# Side-chain replacements in a minibinder against a DUF306 protein

The surface covered by the binder was a patch of strands and adjoining loops on the DUF306 domain-containing protein from Arenimonas sp. SCN 70-307. It mixed small residues with polar side chains, arginines and methionines. The binder was an 84-residue miniprotein containing both helices and strands.

Target sequence: MEPEAAESADGNAGAGAADAPAWQGVTWQIIEAGGAAVPEGSPASIEFNIEGQVTGNSGCNRFTGGYVAEGDGLTFQPIAGTRMMCPPEAMAVETAVFAVLQGQARVSVDADGRLVVEGAGGTLVAVPAN

Starting binder sequence: QDFRDEFRSMAYSGDYEEFLSSLASASSSTALKMLRDLAESLDDAYVVTYRDSNGNRVAALYGRIYDEDLDGYDLILLTAPLND

Predicted complex (target, then binder):
Amino acid sequence: MEPEAAESADGNAGAGAADAPAWQGVTWQIIEAGGAAVPEGSPASIEFNIEGQVTGNSGCNRFTGGYVAEGDGLTFQPIAGTRMMCPPEAMAVETAVFAVLQGQARVSVDADGRLVVEGAGGTLVAVPAN
Amino acid sequence: QDFRDEFRSMAYSGDYEEFLSSLASASSSTALKMLRDLAESLDDAYVVTYRDSNGNRVAALYGRIYDEDLDGYDLILLTAPLND
């Protein structure tokens, strides 16, 4: 009879102590959201901090929320943020960014060093901020 | 001085990042107290709680905003999750 010991390996904190994910602790400038380019002058930005908060600027509003990471999977918790109105171009960026930051997503850093977050509401792509 | 003008300036500048971080991680009672205290400082502001389309509890701070012609209207100024 086989012992039942298989499911304890995943999700443990053992991966986090020595090898922080490349995307964590970096301020990222968002360059694409929802398949559309974000203008270079946009304040759109995102950071995943080590305290488990995702924070940044949607292109219009500041936001902060919780996230849970497990491997390359992210689960976004509801966000706190301002609700100012901006010009239509900035509001379109905000809508695309927030659509990605809901529910579950996959996160990676690609071969060009870009952040890629793929959620049900779309994909955002970012580069390290200077 | 109109406190709403100062809040709008602060929201545009992003200087309230620490406040948002505290709200996002706070217990429901702490977050509600923070928002209600802020609403009281604004005089014509108030807090509403509701569940969003995913079933998550949310608090919204509404306040009266005066733009350059001094007309006022109520808008959501800020939302925060209620974590309990």

Every complex described here was modelled, and every binding outcome was a prediction rather than a measurement. Each mutant was made from the best design so far, called the incumbent, and compared with it. Replacements always refer to the binder.

## A80V

A80V ranked worse than the starting design. It added two methyl groups to an alanine in the binder's third strand. Valine generally suits strands, but the model could not place either sequence on the target with confidence, so no contacts explained the difference. The starting design remained the incumbent.

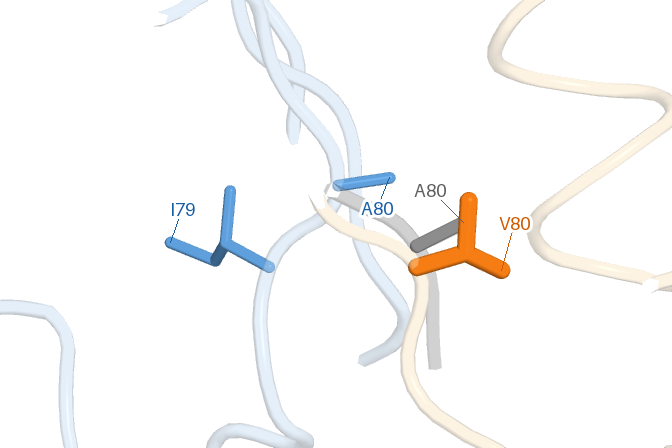
A80V beside target I79 and A80, with the old side chain in gray, the new one in orange and target residues in blue. Each close-up shows one of several predicted models, with close polar atoms joined by dashes; the discussion ignores those that don't recur across predictions.

## L20F

With L20F, the binder was less likely to bind, by the model. An aromatic ring replaced a branched aliphatic side chain in the second helix. The docking remained uncertain, leaving no basis for judging how the ring fitted, and the leucine stayed.

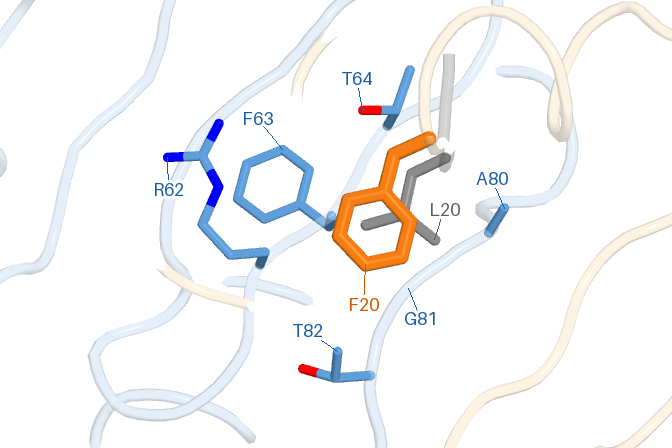
L20F with target R62, F63, T64, A80, G81 and T82.

## T79A

T79A also ranked worse. It stripped a third-strand threonine of its hydroxyl and of the branching that favors an extended backbone. Either loss might have mattered, but neither design had a reliable binding geometry to inspect. The replacement was dropped.

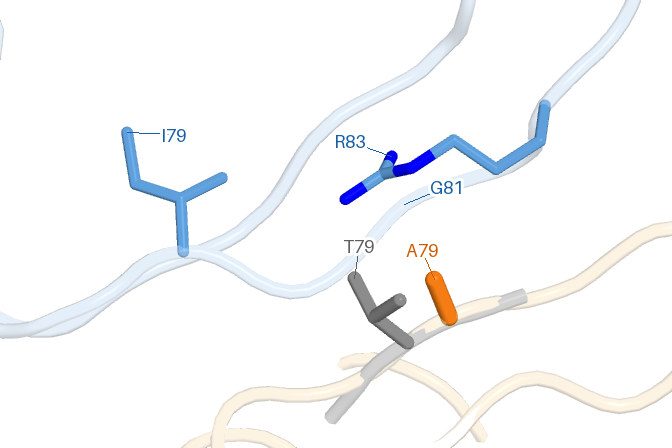
T79A with target I79, G81 and R83.

## D43G

D43G ranked better and became the incumbent. The new glycine, in a binder loop, made no consistent contact with the target, so direct interactions did not explain the gain. Glycine can adopt backbone angles that other residues find difficult, and it may have eased the loop's geometry. Removing a negative charge was another possible cause. This incumbent had a binding geometry from which contacts could be read.

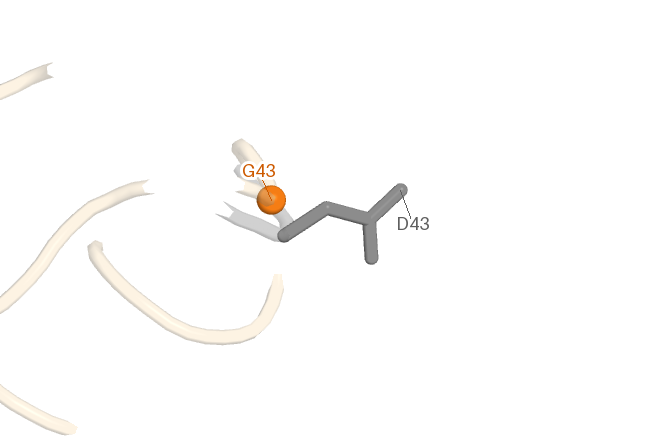
D43G, with no target residue near enough to be drawn.

## R4Q/P81L

R4Q/P81L ranked far worse, and the model lost confidence in where the binder sat. In the incumbent, R4 of the first helix grazed target M84 and M85, while P81 of the third strand rested against target P78, I79 and A80. Glutamine shortened and neutralized the first side chain, and leucine exchanged a compact, rigid ring for a larger, flexible group. Proline's more substantial contact made its loss the likelier cause, although this pair could not establish that. Both replacements were discarded.

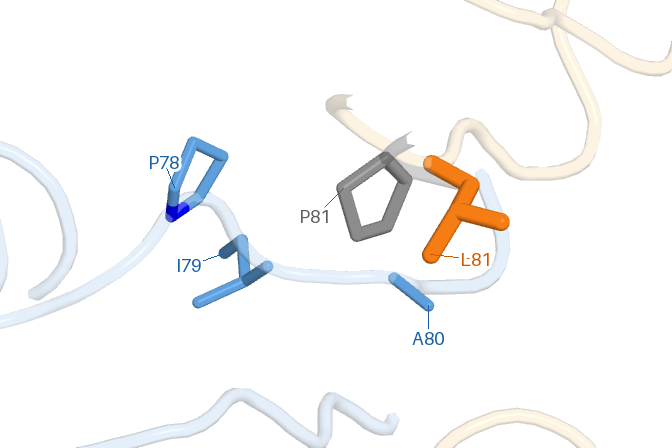
P81L laid onto the earlier design's pose, with target P78, I79 and A80.

## D74P

D74P made the binder far less likely to bind, by the model, and left it without a dependable placement. Binder D74 had not been in regular contact with the target, but it belonged to the third strand. Proline lacks a backbone amide hydrogen and restricts the chain's angles, so it plausibly distorted a strand that met the target further along. The aspartate was retained.

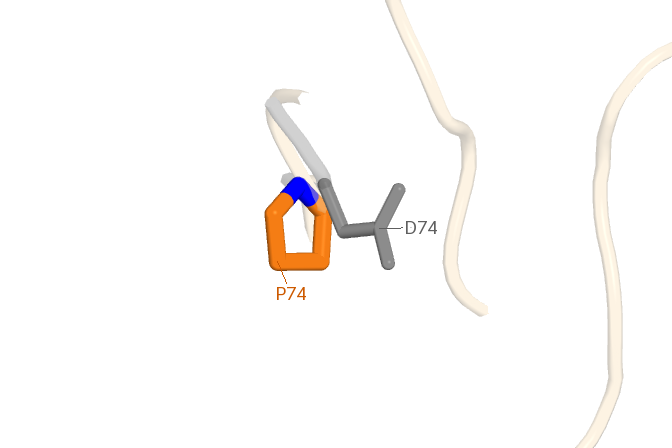
D74P laid onto the earlier design's pose, with no target residue within drawing range.

## Y12L/E17D

The modelled interface improved with Y12L/E17D, and both replacements were carried forward. Position 12, in the first helix, had no persistent target contact as either tyrosine or leucine. Position 17, in the second helix, formed a salt bridge with target R62 as both glutamate and aspartate.

Aspartate is one methylene shorter and may have held the same charge pair with less flexibility. Leucine may instead have helped the binder's own helix. The contacts at these positions were unchanged in kind, and neither replacement could be credited alone.

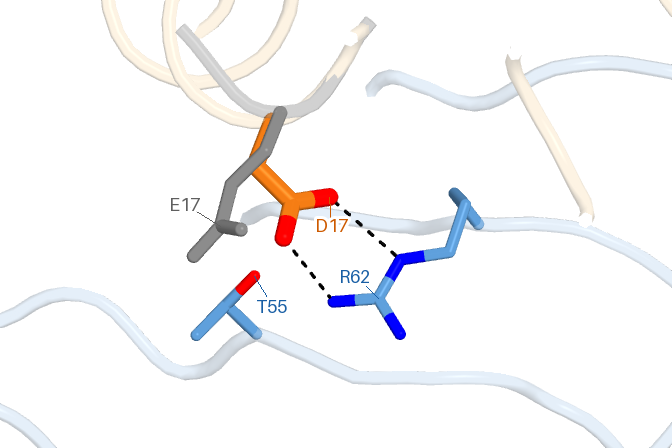
E17D with target T55 and R62.

## L75Y

L75Y ranked about the same as the incumbent and was not adopted. Although position 75 lay in the third strand, neither leucine nor tyrosine engaged the target consistently. The site apparently had room for a ring and a hydroxyl but offered them no useful partner.

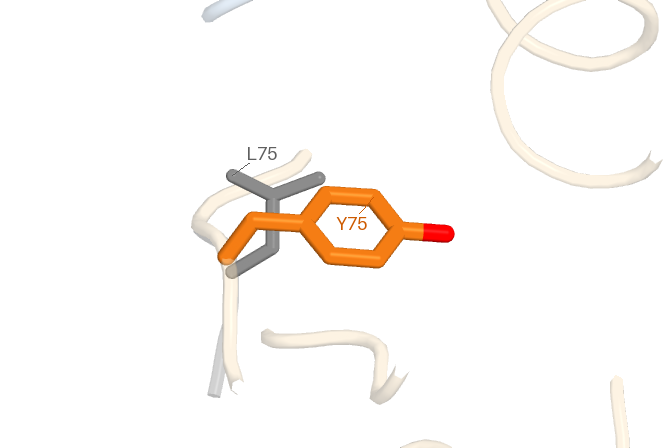
L75Y, with no target residue close enough to appear.

## T79E

The modelled interface deteriorated with T79E. Binder T79 had made a backbone-to-backbone hydrogen bond with target G81, and had both leaned against and hydrogen-bonded to target R83. Glutamate preserved the backbone bond and the packing, but exchanged the hydrogen bond to R83 for a salt bridge. Binder A80 also settled more closely against target A80.

A new salt bridge was therefore no guarantee of a better design. Exposed charge pairs compete with water, and a long side chain loses freedom when pinned down. Since alanine had also ranked worse here, threonine's short, branched, strand-favoring shape was a reasonable explanation for its advantage. It was kept.

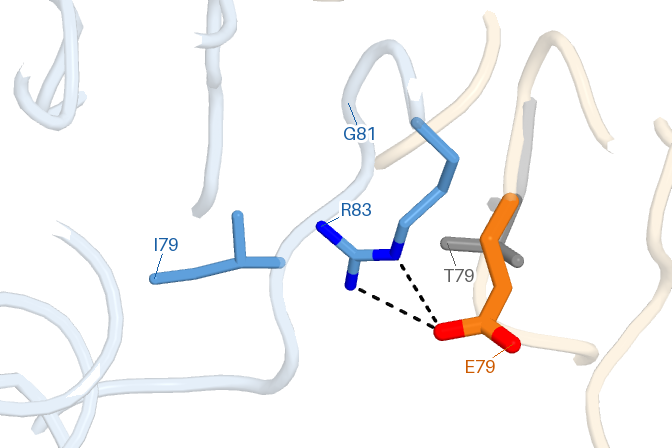
T79E with target I79, G81 and R83.

## A80V on the D43G/Y12L/E17D background

In this background, A80V ranked far worse. Binder A80 had only brushed target I79 and A80, yet with valine the model could no longer settle on a complex. Light contact need not mean spare room: the extra methyl groups may have crowded the target or the binder's own neighboring residues. The direction agreed with the earlier A80V mutant, and alanine stayed.

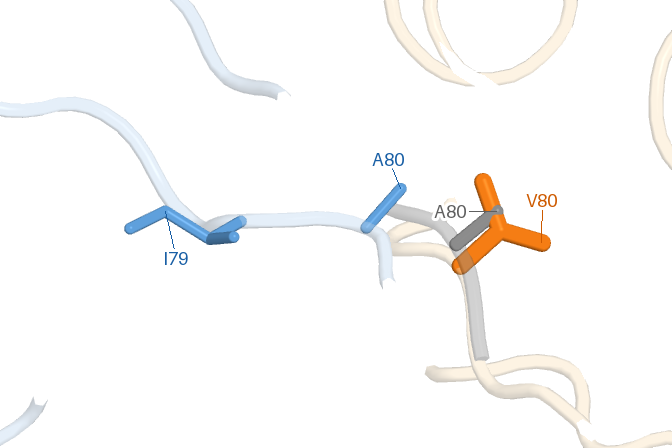
A80V with target I79 and A80.

## P81Q

By the model, P81Q was far less likely to bind. Proline had nestled against target P78, I79 and A80. Glutamine kept the packing only with P78, while gaining a backbone-to-backbone hydrogen bond with I79.

The effects spread further. Binder A24 moved from target T64 to I79, binder N83 came against target P78, and binder S21 lost its hydrogen bond to the backbone of target Q53. This suggested a shifted binder whose new contacts did not repay the lost ones. Proline's compact ring probably helped fix the alignment, which also fitted the R4Q/P81L result. The incumbent was unchanged.

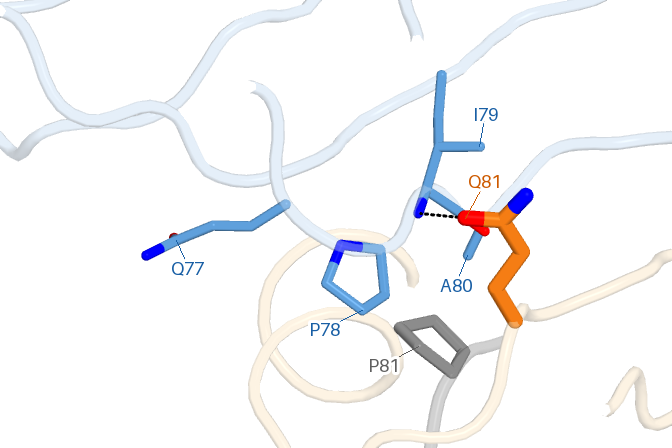
P81Q with target Q77, P78, I79 and A80.

## D67N/I76A

D67N/I76A ranked worse and was set aside. Binder loop position 67 had no lasting target contact as aspartate or asparagine. In the third strand, I76 had lain against target R83, whereas alanine scarcely reached it. Arginine's aliphatic stem offers a surface for hydrophobic packing, so trimming the isoleucine was a plausible cause, though the effect of D67N was not separated out.

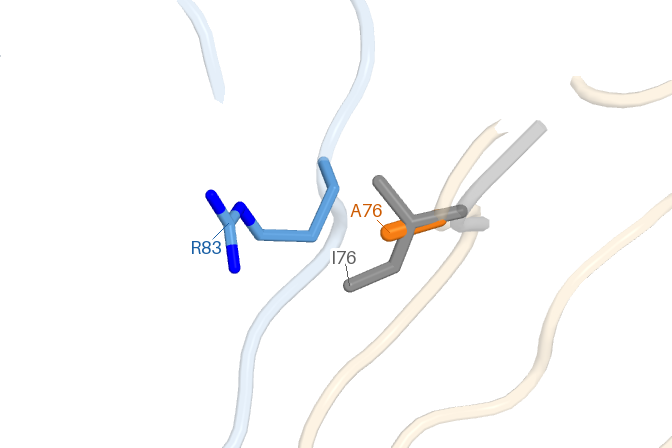
I76A with target R83.

## D17P/A24R

D17P/A24R ranked far worse, with no trustworthy docking. Both positions lay in the second helix, where D17 had paired with target R62 and A24 had sat against target T64. Proline removed the negative charge and risked disturbing the helix. Arginine put a long, positive side chain where a methyl group had fitted, near a surface already bearing arginines. Either could have been damaging, and neither was kept.

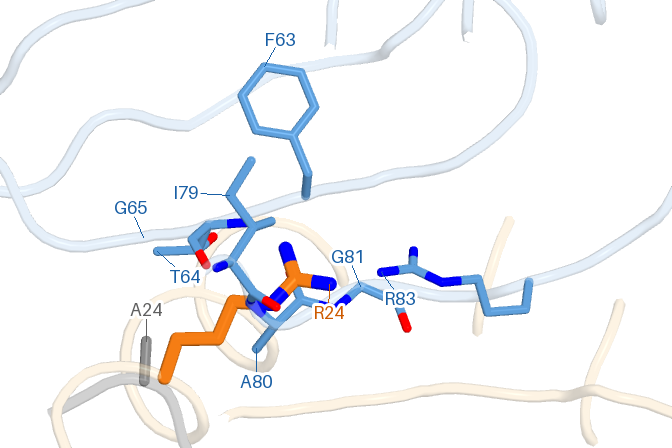
A24R laid onto the earlier design's pose, with target F63, T64, G65, I79, A80, G81 and R83.

## R8F/A80S

The binder became far less likely to bind with R8F/A80S, according to the model, and its placement turned uncertain. R8, in the first helix, had rested on target M84, and a rigid ring may have been unable to follow the flexible arginine's path. Serine added a hydroxyl where binder A80 lightly touched target I79 and A80. A tight site at position 80 would fit both this and the valine results, but the paired replacements left the cause unresolved. The incumbent stood.

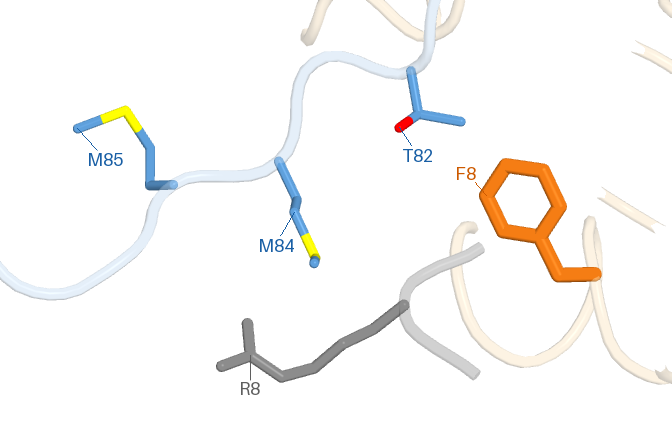
R8F laid onto the earlier design's pose, with target T82, M84 and M85.

## L20F on the D43G/Y12L/E17D background

Here L20F ranked better and became the incumbent. Leucine had contacted target R62, F63, A80 and G81, while phenylalanine lay over target A80, G81 and T82. Glycine has no side chain, so the broad ring may have found a flat resting place over G81.

Neighboring contacts adjusted. Binder S21 gained packing against target Q53 but lost its hydrogen bond to that residue's backbone. Binder A11 and A24 lost their packing with target T82 and T64, respectively. The same replacement had ranked worse in the starting design, suggesting that the ring helped only once the rest of the binder supported a defined docking.

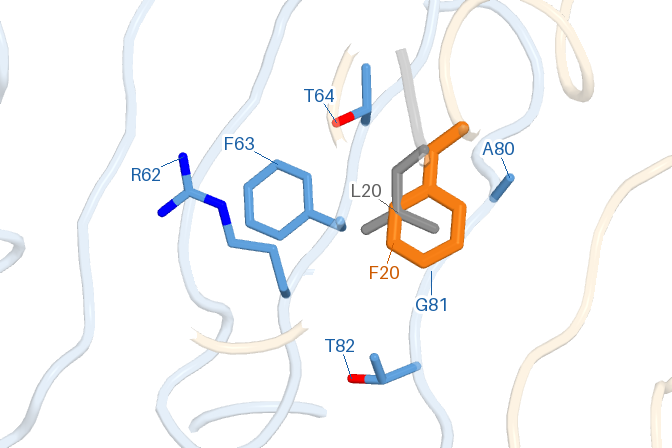
L20F with target R62, F63, T64, A80, G81 and T82.

## L78M

L78M improved the modelled interface and was carried forward. Both leucine and methionine at this third-strand position only skimmed target G81, T82 and R83. The gains appeared in the first helix: binder F7 met target M84, binder M10 met target T82, and binder A11 formed a backbone hydrogen bond with target N57. Flexible, unbranched methionine may have altered the binder's internal packing and let that helix sit closer to the target.

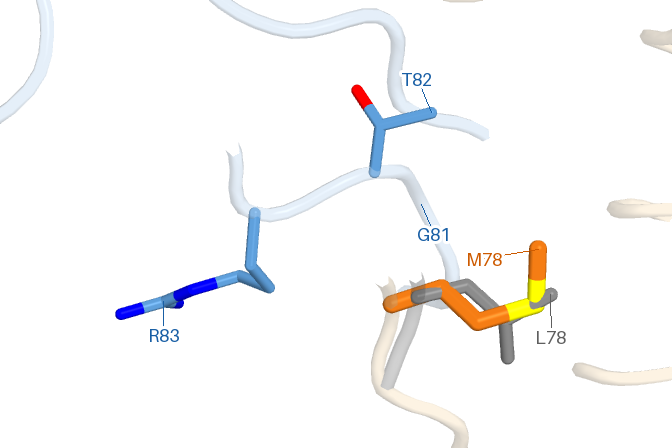
L78M with target G81, T82 and R83.

## The resulting design

The best design overall carried Y12L/E17D/L20F/D43G/L78M. It ranked far better than the start, and its predicted interface was confident.

Final binder sequence: QDFRDEFRSMALSGDYDEFFSSLASASSSTALKMLRDLAESLGDAYVVTYRDSNGNRVAALYGRIYDEDLDGYDLILMTAPLND

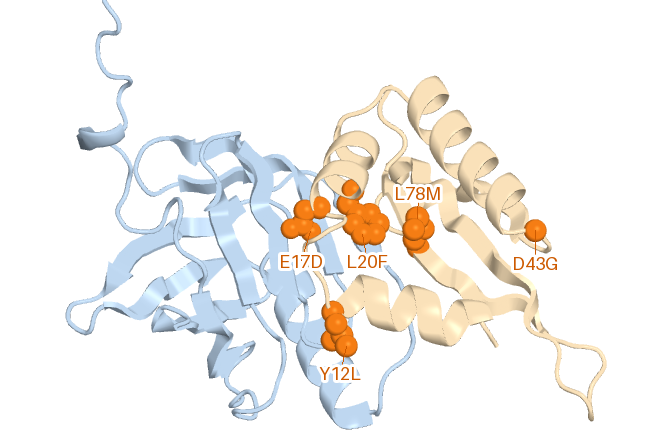
The whole final complex, with the target in pale blue, the binder in pale orange and side chains that differ from the start as orange spheres.

## What this target wants from a binder

The predictions favored a binder strand running alongside the target, with backbone hydrogen bonds from binder L77 to target R83 and from binder T79 to target G81. Along that strand, they favored threonine at 79, a small alanine at 80 and proline at 81 against target P78, I79 and A80. A sizeable hydrophobic residue at 76 appeared to suit target R83, and methionine at 78 seemed to help indirectly.

The binder's helices supplied the rest of the modelled interface. The second offered an acidic residue at 17 for target R62, an aromatic ring at 20 over target A80, G81 and T82, and a small polar S21 for target Q53. In the first, R4 and F7 covered target M84, while M10 and A11 met target T82, with A11 also reaching N57 and N61. Away from the interface, glycine was preferred to aspartate at binder position 43.

The predictions argued against enlarging binder A80, replacing P81, putting proline at 74, or trading T79 for alanine or glutamate. The evidence against proline at 17, arginine at 24 and phenylalanine at 8 was less direct, as each came paired with another replacement. Overall, the model favored close shape matching along an undisturbed strand over the simple addition of a salt bridge or hydrogen bond.